The target is a HicB family antitoxin from a Pseudomonadota type II toxin-antitoxin system: MNTMNYHGYTARLAYDERGHIFIGRVLGLRAPITFYAQTVEGLRVQFHAAIDSYLSACLDRGIRPEEPISGRVQLRLAPEMHGAVRVAAQTARKTVNQWVCEVLGQALRG

The starting binder is a nanobody: QVQLQESGGGLVQAGGSLRLSCTASGRISSDGATGWFRQAPGKEREFVATVLYKFDFTDYADSVKGRFTISRDNAKNTVYLQMNSLKPEDTAVYYCAALESSSYYNYFSFDYWGQGTQVTVSS

This is the structural model for those sequences.
Amino acid sequence: MNTMNYHGYTARLAYDERGHIFIGRVLGLRAPITFYAQTVEGLRVQFHAAIDSYLSACLDRGIRPEEPISGRVQLRLAPEMHGAVRVAAQTARKTVNQWVCEVLGQALRG
Amino acid sequence: QVQLQESGGGLVQAGGSLRLSCTASGRISSDGATGWFRQAPGKEREFVATVLYKFDFTDYADSVKGRFTISRDNAKNTVYLQMNSLKPEDTAVYYCAALESSSYYNYFSFDYWGQGTQVTVSS
Repeated sequence: MNTMNYHGYTARLAYDERGHIFIGRVLGLRAPITFYAQTVEGLRVQFHAAIDSYLSACLDRGIRPEEPISGRVQLRLAPEMHGAVRVAAQTARKTVNQWVCEVLGQALRG
Repeated sequence: QVQLQESGGGLVQAGGSLRLSCTASGRISSDGATGWFRQAPGKEREFVATVLYKFDFTDYADSVKGRFTISRDNAKNTVYLQMNSLKPEDTAVYYCAALESSSYYNYFSFDYWGQGTQVTVSS
């Protein structure tokens, strides 16, 4: 389990072995939202609470909440590029999504 | 009822280091947390780092990861931010903030805030 979604916000989940705790961090926000619990069920509860608290606090202060970033992008590729991407991913033994995400990560680093 | 006081700010050349301290007066639960935030001129306050007391979990903003280290001295009721390889972009007022106890946090979750300490990094 790597992500959860709520109200359009997507969080990445991890287990911290040192603390024996599940931790979630909401993606794509400049002001991070973090939540944690000892079980996955508890983590979902805290995710919802964290988002509800954030949205409520924004409303109370008259601040526009940052738009949720889902991590989903739809692309339209020329047939030739689509085929090349599929071959490249297969050669690297990755899904198309994995391969594309790695390329995008490299491009964003520079 | 907790008051936070930052110290250790100042002027430093790029590539240099500074260590900030945040000392709390009064009680903070062992389930609490301390975070560091910063605000550059004309910009909104942004997250830098946090430490969760009970779980010894630390988290960092991507822009400082690998260069900054948050640590805690429970005996002195003090949290430190070691800032290495400083860049002009790190110039800001640095604030420490604490929360009593929570299973989540966002910017608005922190109950106590210090008054800030200026860090200036010259090129």

The site spans target strands carrying Ile21, Arg25, Thr34 and Tyr36, and a helix face running from Gln46 to Arg61. The binder's CDR2 loop lies against the strands, while CDR3 pairs its backbone with target Thr34 and Tyr36 and sets aromatic side chains on the helix. Residues are numbered sequentially, not by an antibody scheme.

All structures and binding outcomes here are computed, and none is measured. Each design mutates the reference, the best binder so far, and is compared with it.

## Design 1: S103F

What does S103F, in CDR3, do to the starting binder?

Result: Predicted binding is about the same, so the reference stays. Serine and phenylalanine both make a backbone hydrogen bond with target Tyr36 and touch Gln46. The ring adds packing against Tyr36, to no evident benefit.

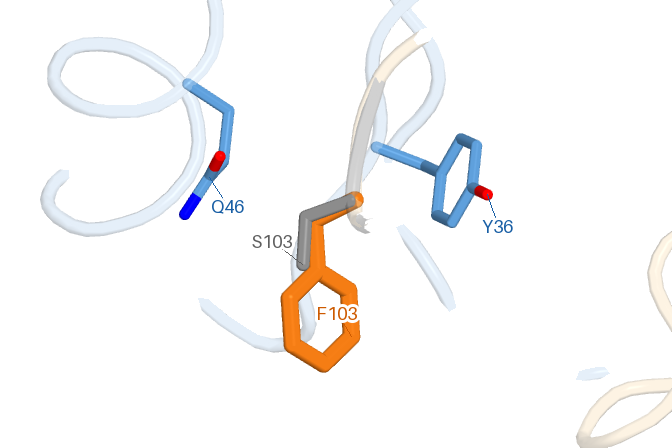
S103F is shown with the old side chain in gray, the new one in orange, and target Tyr36 and Gln46 in blue. Each close-up shows one of several predicted models, with close polar atoms joined by dashes; the text counts only contacts that most of the models share.

## Design 2: Y105R

How does the binder fare with Y105R, a positive charge replacing a CDR3 ring?

Result: It is expected to be a far weaker binder and is discarded. Binder Tyr105 pairs its backbone with target Thr34 and rests against Thr34 and Tyr36. The arginine variant cannot be placed reliably, so blaming the lost ring packing is only an inference.

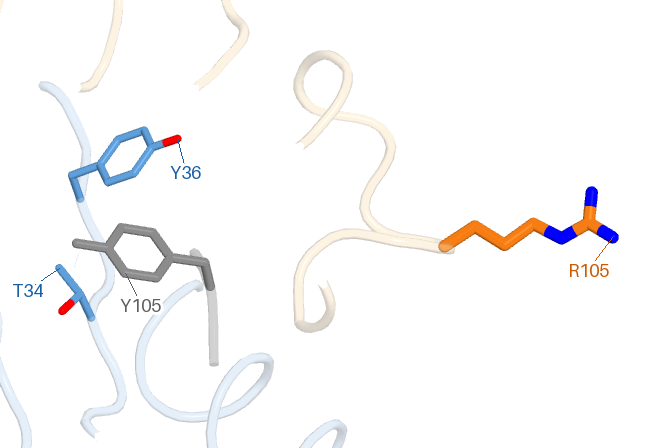
Y105R is overlaid on the reference pose beside target Thr34 and Tyr36.

## Design 3: S102A and F108Y

What follows when S102A removes one CDR3 hydroxyl and F108Y adds another?

Result: The pair is expected to make little difference, and neither is kept. Binder Ala102 touches target Tyr36 where serine made a hydrogen bond involving the backbone. Binder Tyr108 retains phenylalanine's contacts with target Tyr54, Ala57, Arg61 and Ile63, but not Cys58.

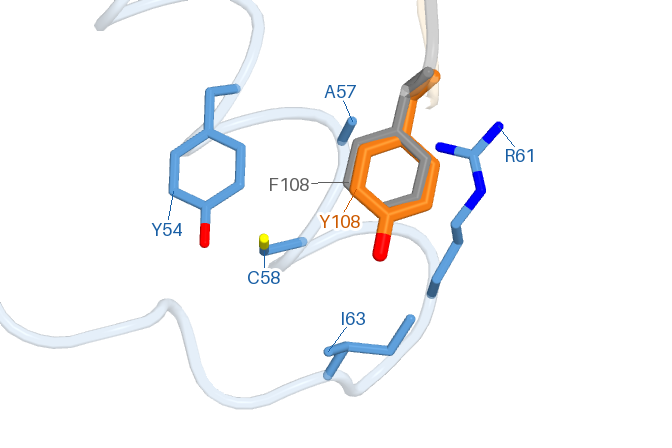
F108Y appears with target Tyr54, Ala57, Cys58, Arg61 and Ile63.

## Design 4: S102L and Y104F

What is the effect of making CDR3 more hydrophobic with S102L and Y104F?

Result: This design is predicted to bind more weakly and is dropped. Binder Leu102 trades the hydrogen bond to target Tyr36 for packing. Binder Phe104 meets target Phe35, Ala49, Ala50 and Ser53, just as tyrosine does. Either lost hydroxyl, or leucine's bulk, could be responsible.

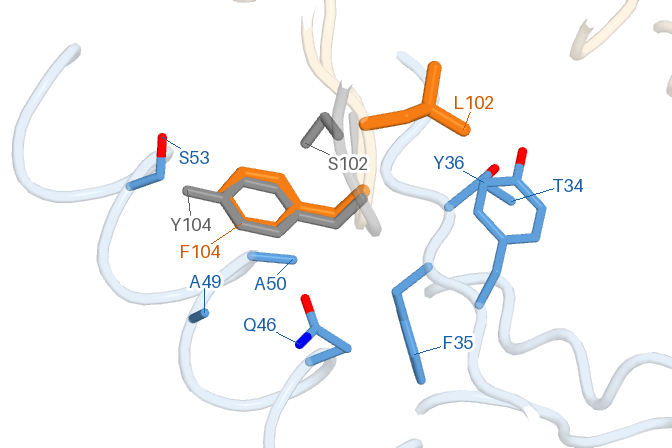
Y104F and S102L are drawn with target residues including Phe35, Tyr36, Ala49, Ala50 and Ser53.

## Design 5: L52I

Does L52I, which moves a side-chain branch in CDR2, change anything?

Result: No real change in binding is predicted, and leucine stays. Both isomers lie against target Tyr36, which suggests that either shape serves at this size.

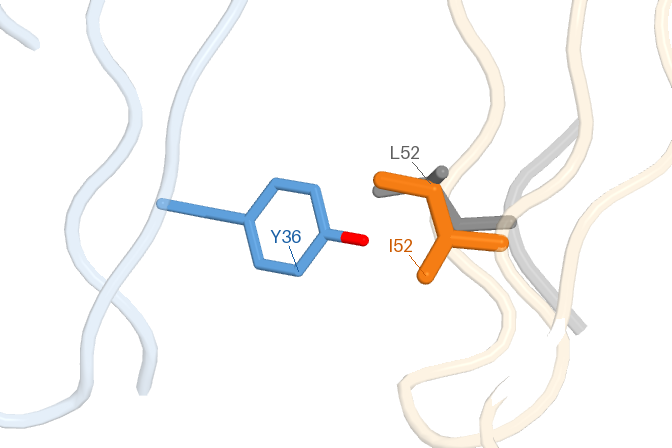
L52I is shown beside target Tyr36.

## Design 6: F55V

What happens when F55V shrinks a CDR2 side chain?

Result: Expected binding holds about level, and the mutation is not adopted. Binder Phe55 touches target Ile21 and Tyr36, whereas valine touches Gly19 and Ile21. Binder Asp59 also gains packing against target Arg25, so new contacts may offset the missing ring.

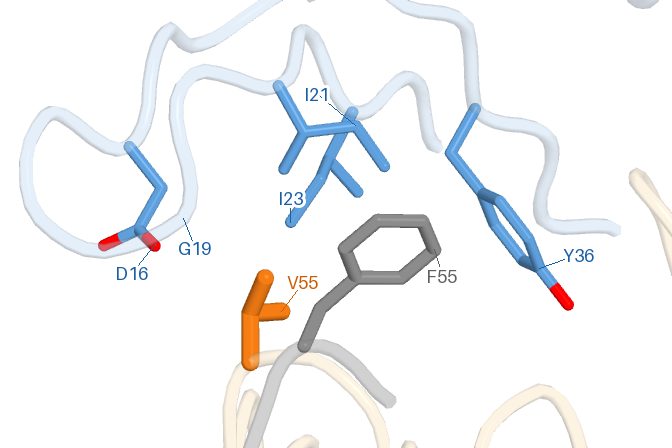
F55V appears among target Asp16, Gly19, Ile21, Ile23 and Tyr36.

## Design 7: N106F

How does N106F, exchanging a CDR3 amide for a ring, affect binding?

Result: The design is predicted to bind far more tightly and becomes the reference. Binder Asn106 touches target Ile33 and Tyr54. Phenylalanine keeps both and reaches Ser53 and Ala57 on the target helix, although binder Phe108 loses contact with target Ile63. A large nonpolar ring probably covers this mostly hydrophobic patch better than an amide, which is costly to pull out of water.

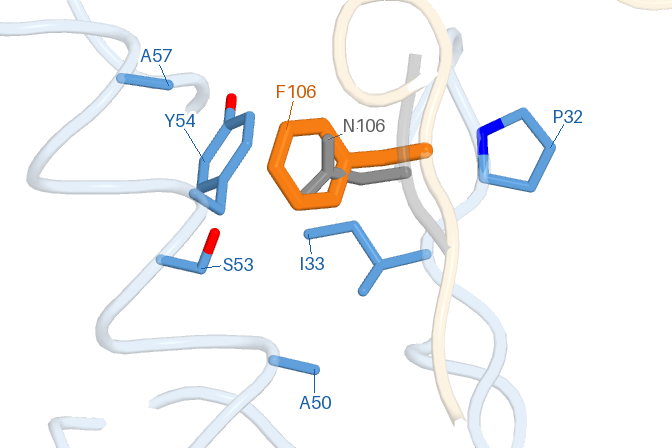
N106F is shown with target Pro32, Ile33, Ala50, Ser53, Tyr54 and Ala57.

## Design 8: S103F and F108Y

With binder Phe106 in place, what do S103F and F108Y do together?

Result: They are expected to help, and both enter the reference. Binder residue 103 keeps its backbone bond to target Tyr36 and its packing against Tyr36 and Gln46. Binder Tyr108 gains target Ile63 and still touches Ala57 and Arg61, but gives up Tyr54, Cys58 and a backbone hydrogen bond with Arg61. Binder Phe106 also loses target Ala57. These shifts do not explain the gain, and neither mutation can be credited alone.

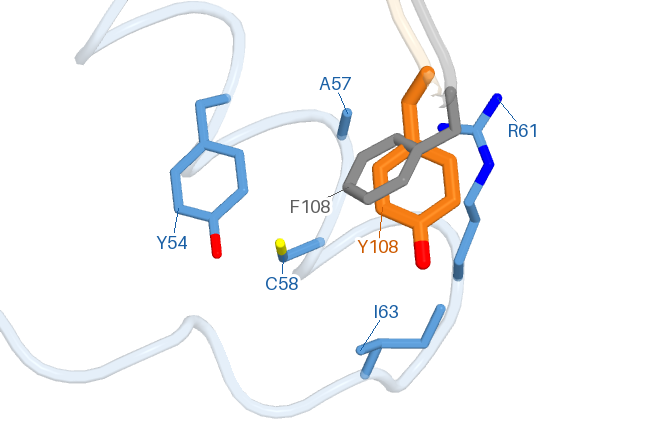
F108Y is drawn near target Tyr54, Ala57, Cys58, Arg61 and Ile63.

## Design 9: S102R

What comes of placing a long, charged side chain in CDR3 with S102R?

Result: A stronger binder is expected, so Arg102 is carried forward. Serine's hydrogen bond with target Tyr36 disappears, and arginine only grazes that residue. Over in CDR2, binder Asp56 gains a backbone-to-backbone hydrogen bond with target Gly19, so the benefit may be indirect.

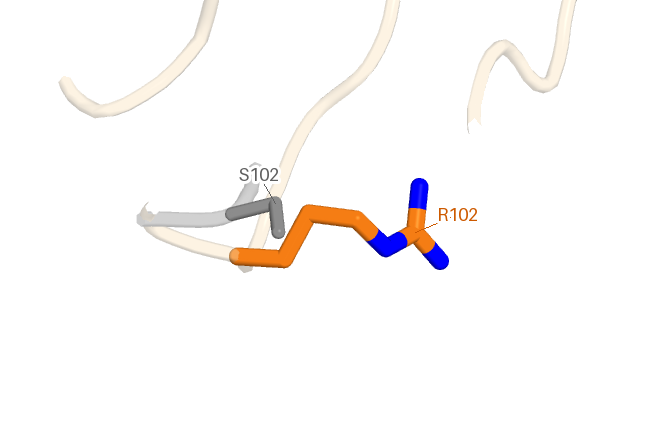
S102R is shown with no target residue near enough to draw.

## Design 10: F103S

What if F103S returns this CDR3 position to serine?

Result: The reversal is predicted to be roughly neutral, and the reference keeps Phe103. Serine makes the same backbone bond to target Tyr36 and also touches Tyr36 and Gln46, while binder Arg102 gains a backbone hydrogen bond with target Tyr36. The ring at 103 therefore seems dispensable in this setting.

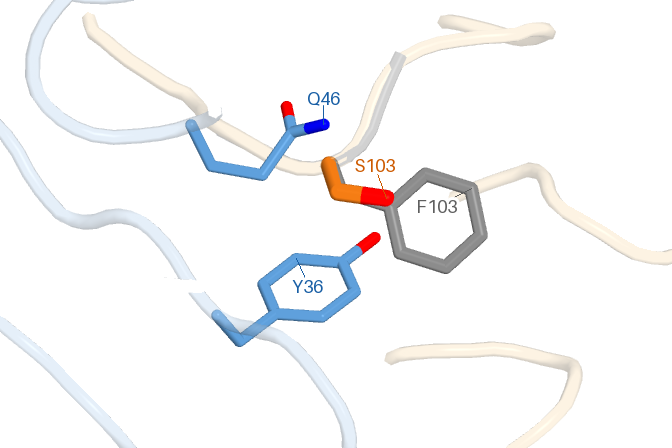
F103S appears beside target Tyr36 and Gln46.

## Design 11: L52M

How does CDR2 respond to the longer, more flexible side chain of L52M?

Result: The mutation is expected to hurt and is set aside. Methionine touches target Tyr36 as leucine does, but binder Asp56 loses its salt bridge and packing with target Arg18, along with its backbone bond to Gly19. The altered shape may nudge CDR2 away from that target loop.

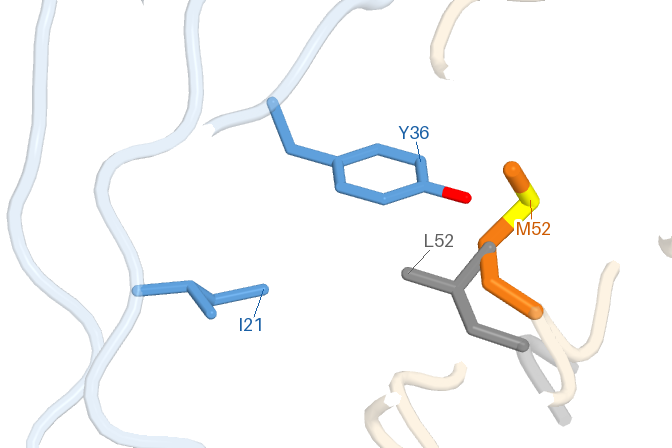
L52M is drawn with target Ile21 and Tyr36.

## Design 12: R102P and F103S

What do the neighboring CDR3 mutations R102P and F103S do in combination?

Result: Weaker binding is predicted, and the reference stands. Binder Pro102 gains packing and a backbone hydrogen bond with target Tyr36, while binder Ser103 keeps its backbone bond to that residue but stops packing against it. Binder Asp56 loses packing with target Arg18 and its bond to Gly19. Since F103S alone changes little, proline is the likely cause, perhaps because it constrains the loop.

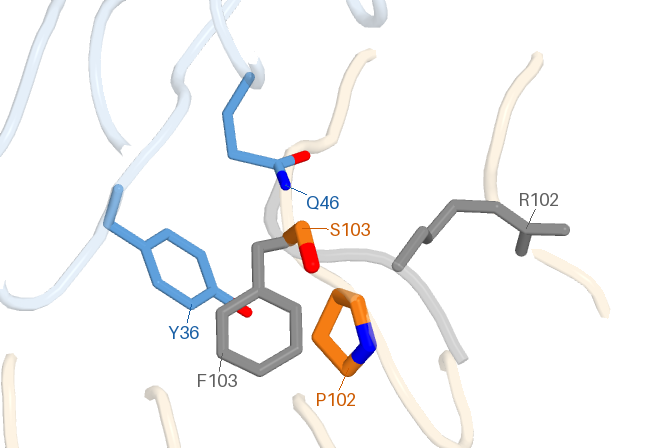
F103S and R102P are shown with target Tyr36 and Gln46.

## Design 13: F103M

Where does F103M, a flexible chain in place of a CDR3 ring, leave the binder?

Result: It is expected to bind about as well as the reference, which is retained. Methionine preserves the backbone bond with target Tyr36 and the packing against Tyr36 and Gln46. Binder Arg102 adds a backbone hydrogen bond with target Tyr36, without apparent advantage.

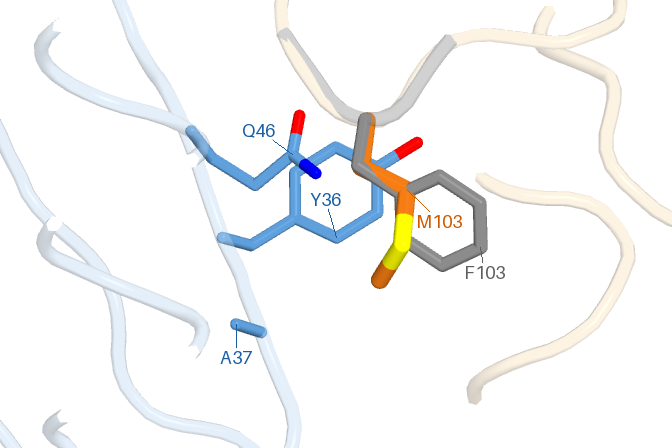
F103M appears with target Tyr36, Ala37 and Gln46.

## Design 14: L52P

What happens when L52P puts proline into CDR2?

Result: The design is predicted to bind more weakly, so leucine remains. Proline still meets target Tyr36. Binder Phe57 gains contact with that tyrosine, and binder Asp59 forms a hydrogen bond to target Thr34. However, binder Asp56 loses its hold on target Arg18 and Gly19, which may outweigh those additions.

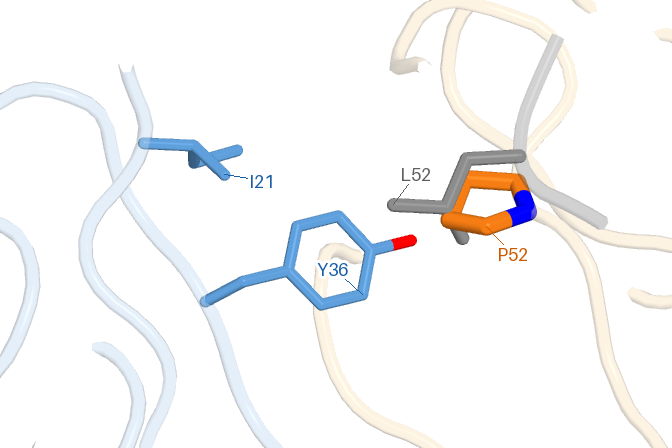
L52P is shown near target Ile21 and Tyr36.

## Design 15: L52F

How does an aromatic ring fare at the same position, in L52F?

Result: A much weaker binder is expected, and the mutation is rejected. Contact with target Tyr36 persists, while binder Asp56 again parts from target Arg18 and Gly19. Methionine and proline lose the same contacts, so these do not explain the larger penalty. The rigid ring may simply be too bulky.

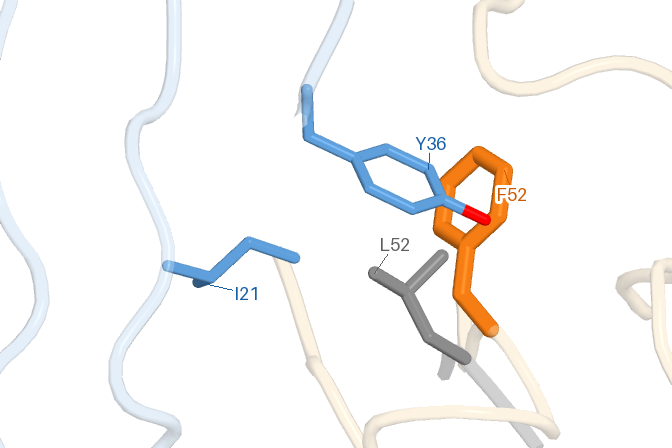
L52F is drawn beside target Ile21 and Tyr36.

## Design 16: F103V

What does the small, branched side chain of F103V do in CDR3?

Result: It is expected to hurt badly and is not kept. Valine retains phenylalanine's contacts with target Tyr36 and Gln46, and binder Arg102 gains a backbone bond with target Tyr36. Yet binder Tyr105 comes off that tyrosine, and binder Asp56 loses packing with target Arg18 and its bond to Gly19. Because serine and methionine are tolerated, branching next to the backbone is a likelier problem than size.

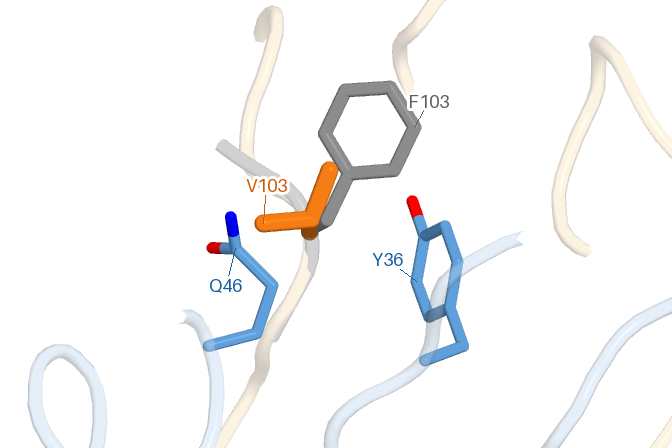
F103V is shown with target Tyr36 and Gln46.

## Design 17: D59Y and Y105Q

What follows from combining D59Y in CDR2 with Y105Q in CDR3?

Result: Predicted binding is far weaker, and neither mutation is adopted. The pair removes the charge that bridges binder Asp59 to target Arg25 and the ring that lies against target Thr34 and Tyr36. No dependable binding arrangement emerges, so the new contacts are unknown, and the two effects cannot be separated.

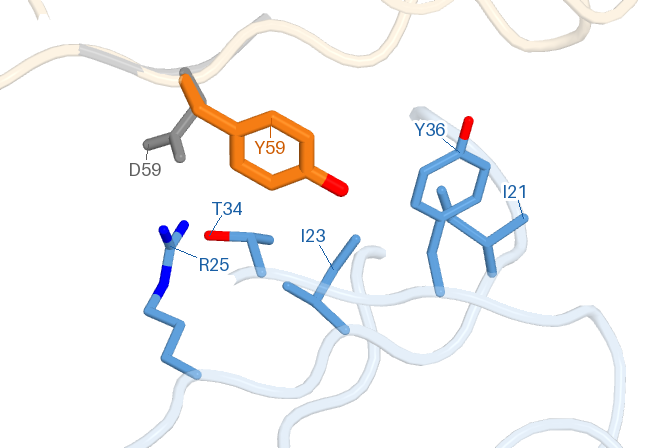
D59Y is overlaid on the reference pose with target Ile21, Ile23, Arg25, Thr34 and Tyr36.

## What the target wants

The best binder overall is Design 9, which carries S102R, S103F, N106F and F108Y and is predicted to bind far more tightly than the start: QVQLQESGGGLVQAGGSLRLSCTASGRISSDGATGWFRQAPGKEREFVATVLYKFDFTDYADSVKGRFTISRDNAKNTVYLQMNSLKPEDTAVYYCAALESRFYYFYYSFDYWGQGTQVTVSS

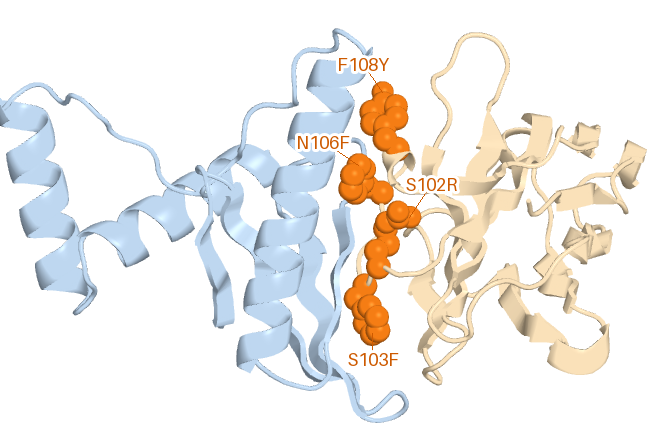
The whole final complex shows the target in pale blue, the binder in pale orange, and the side chains that differ from the start as orange spheres.

The predictions favor a CDR3 that pairs with the target's strand and covers its helix with aromatic rings. Binder residues 103 and 105 supply the backbone bonds to target Tyr36 and Thr34. The clearest gain comes from binder Phe106, against target Ile33, Ser53 and Tyr54, with binder Tyr104 and Tyr108 covering more of the helix. Arginine is favored at binder position 102 despite making little contact, and 103 accepts phenylalanine, serine or methionine.

In CDR2, the predictions favor leucine at 52, with isoleucine comparable in the starting binder, where valine also serves at 55. In the best design, binder Phe55 and Phe57 cover target Ile21, while binder Asp56 and Asp59 form salt bridges with target Arg18 and Arg25, respectively, though neither aspartate is tested alone.

The predictions disfavor methionine, proline and especially phenylalanine at binder position 52, as well as proline at 102, valine at 103 and the pairing of S102L with Y104F. They also argue for keeping binder Tyr105, since both designs that replace it are expected to be far weaker binders.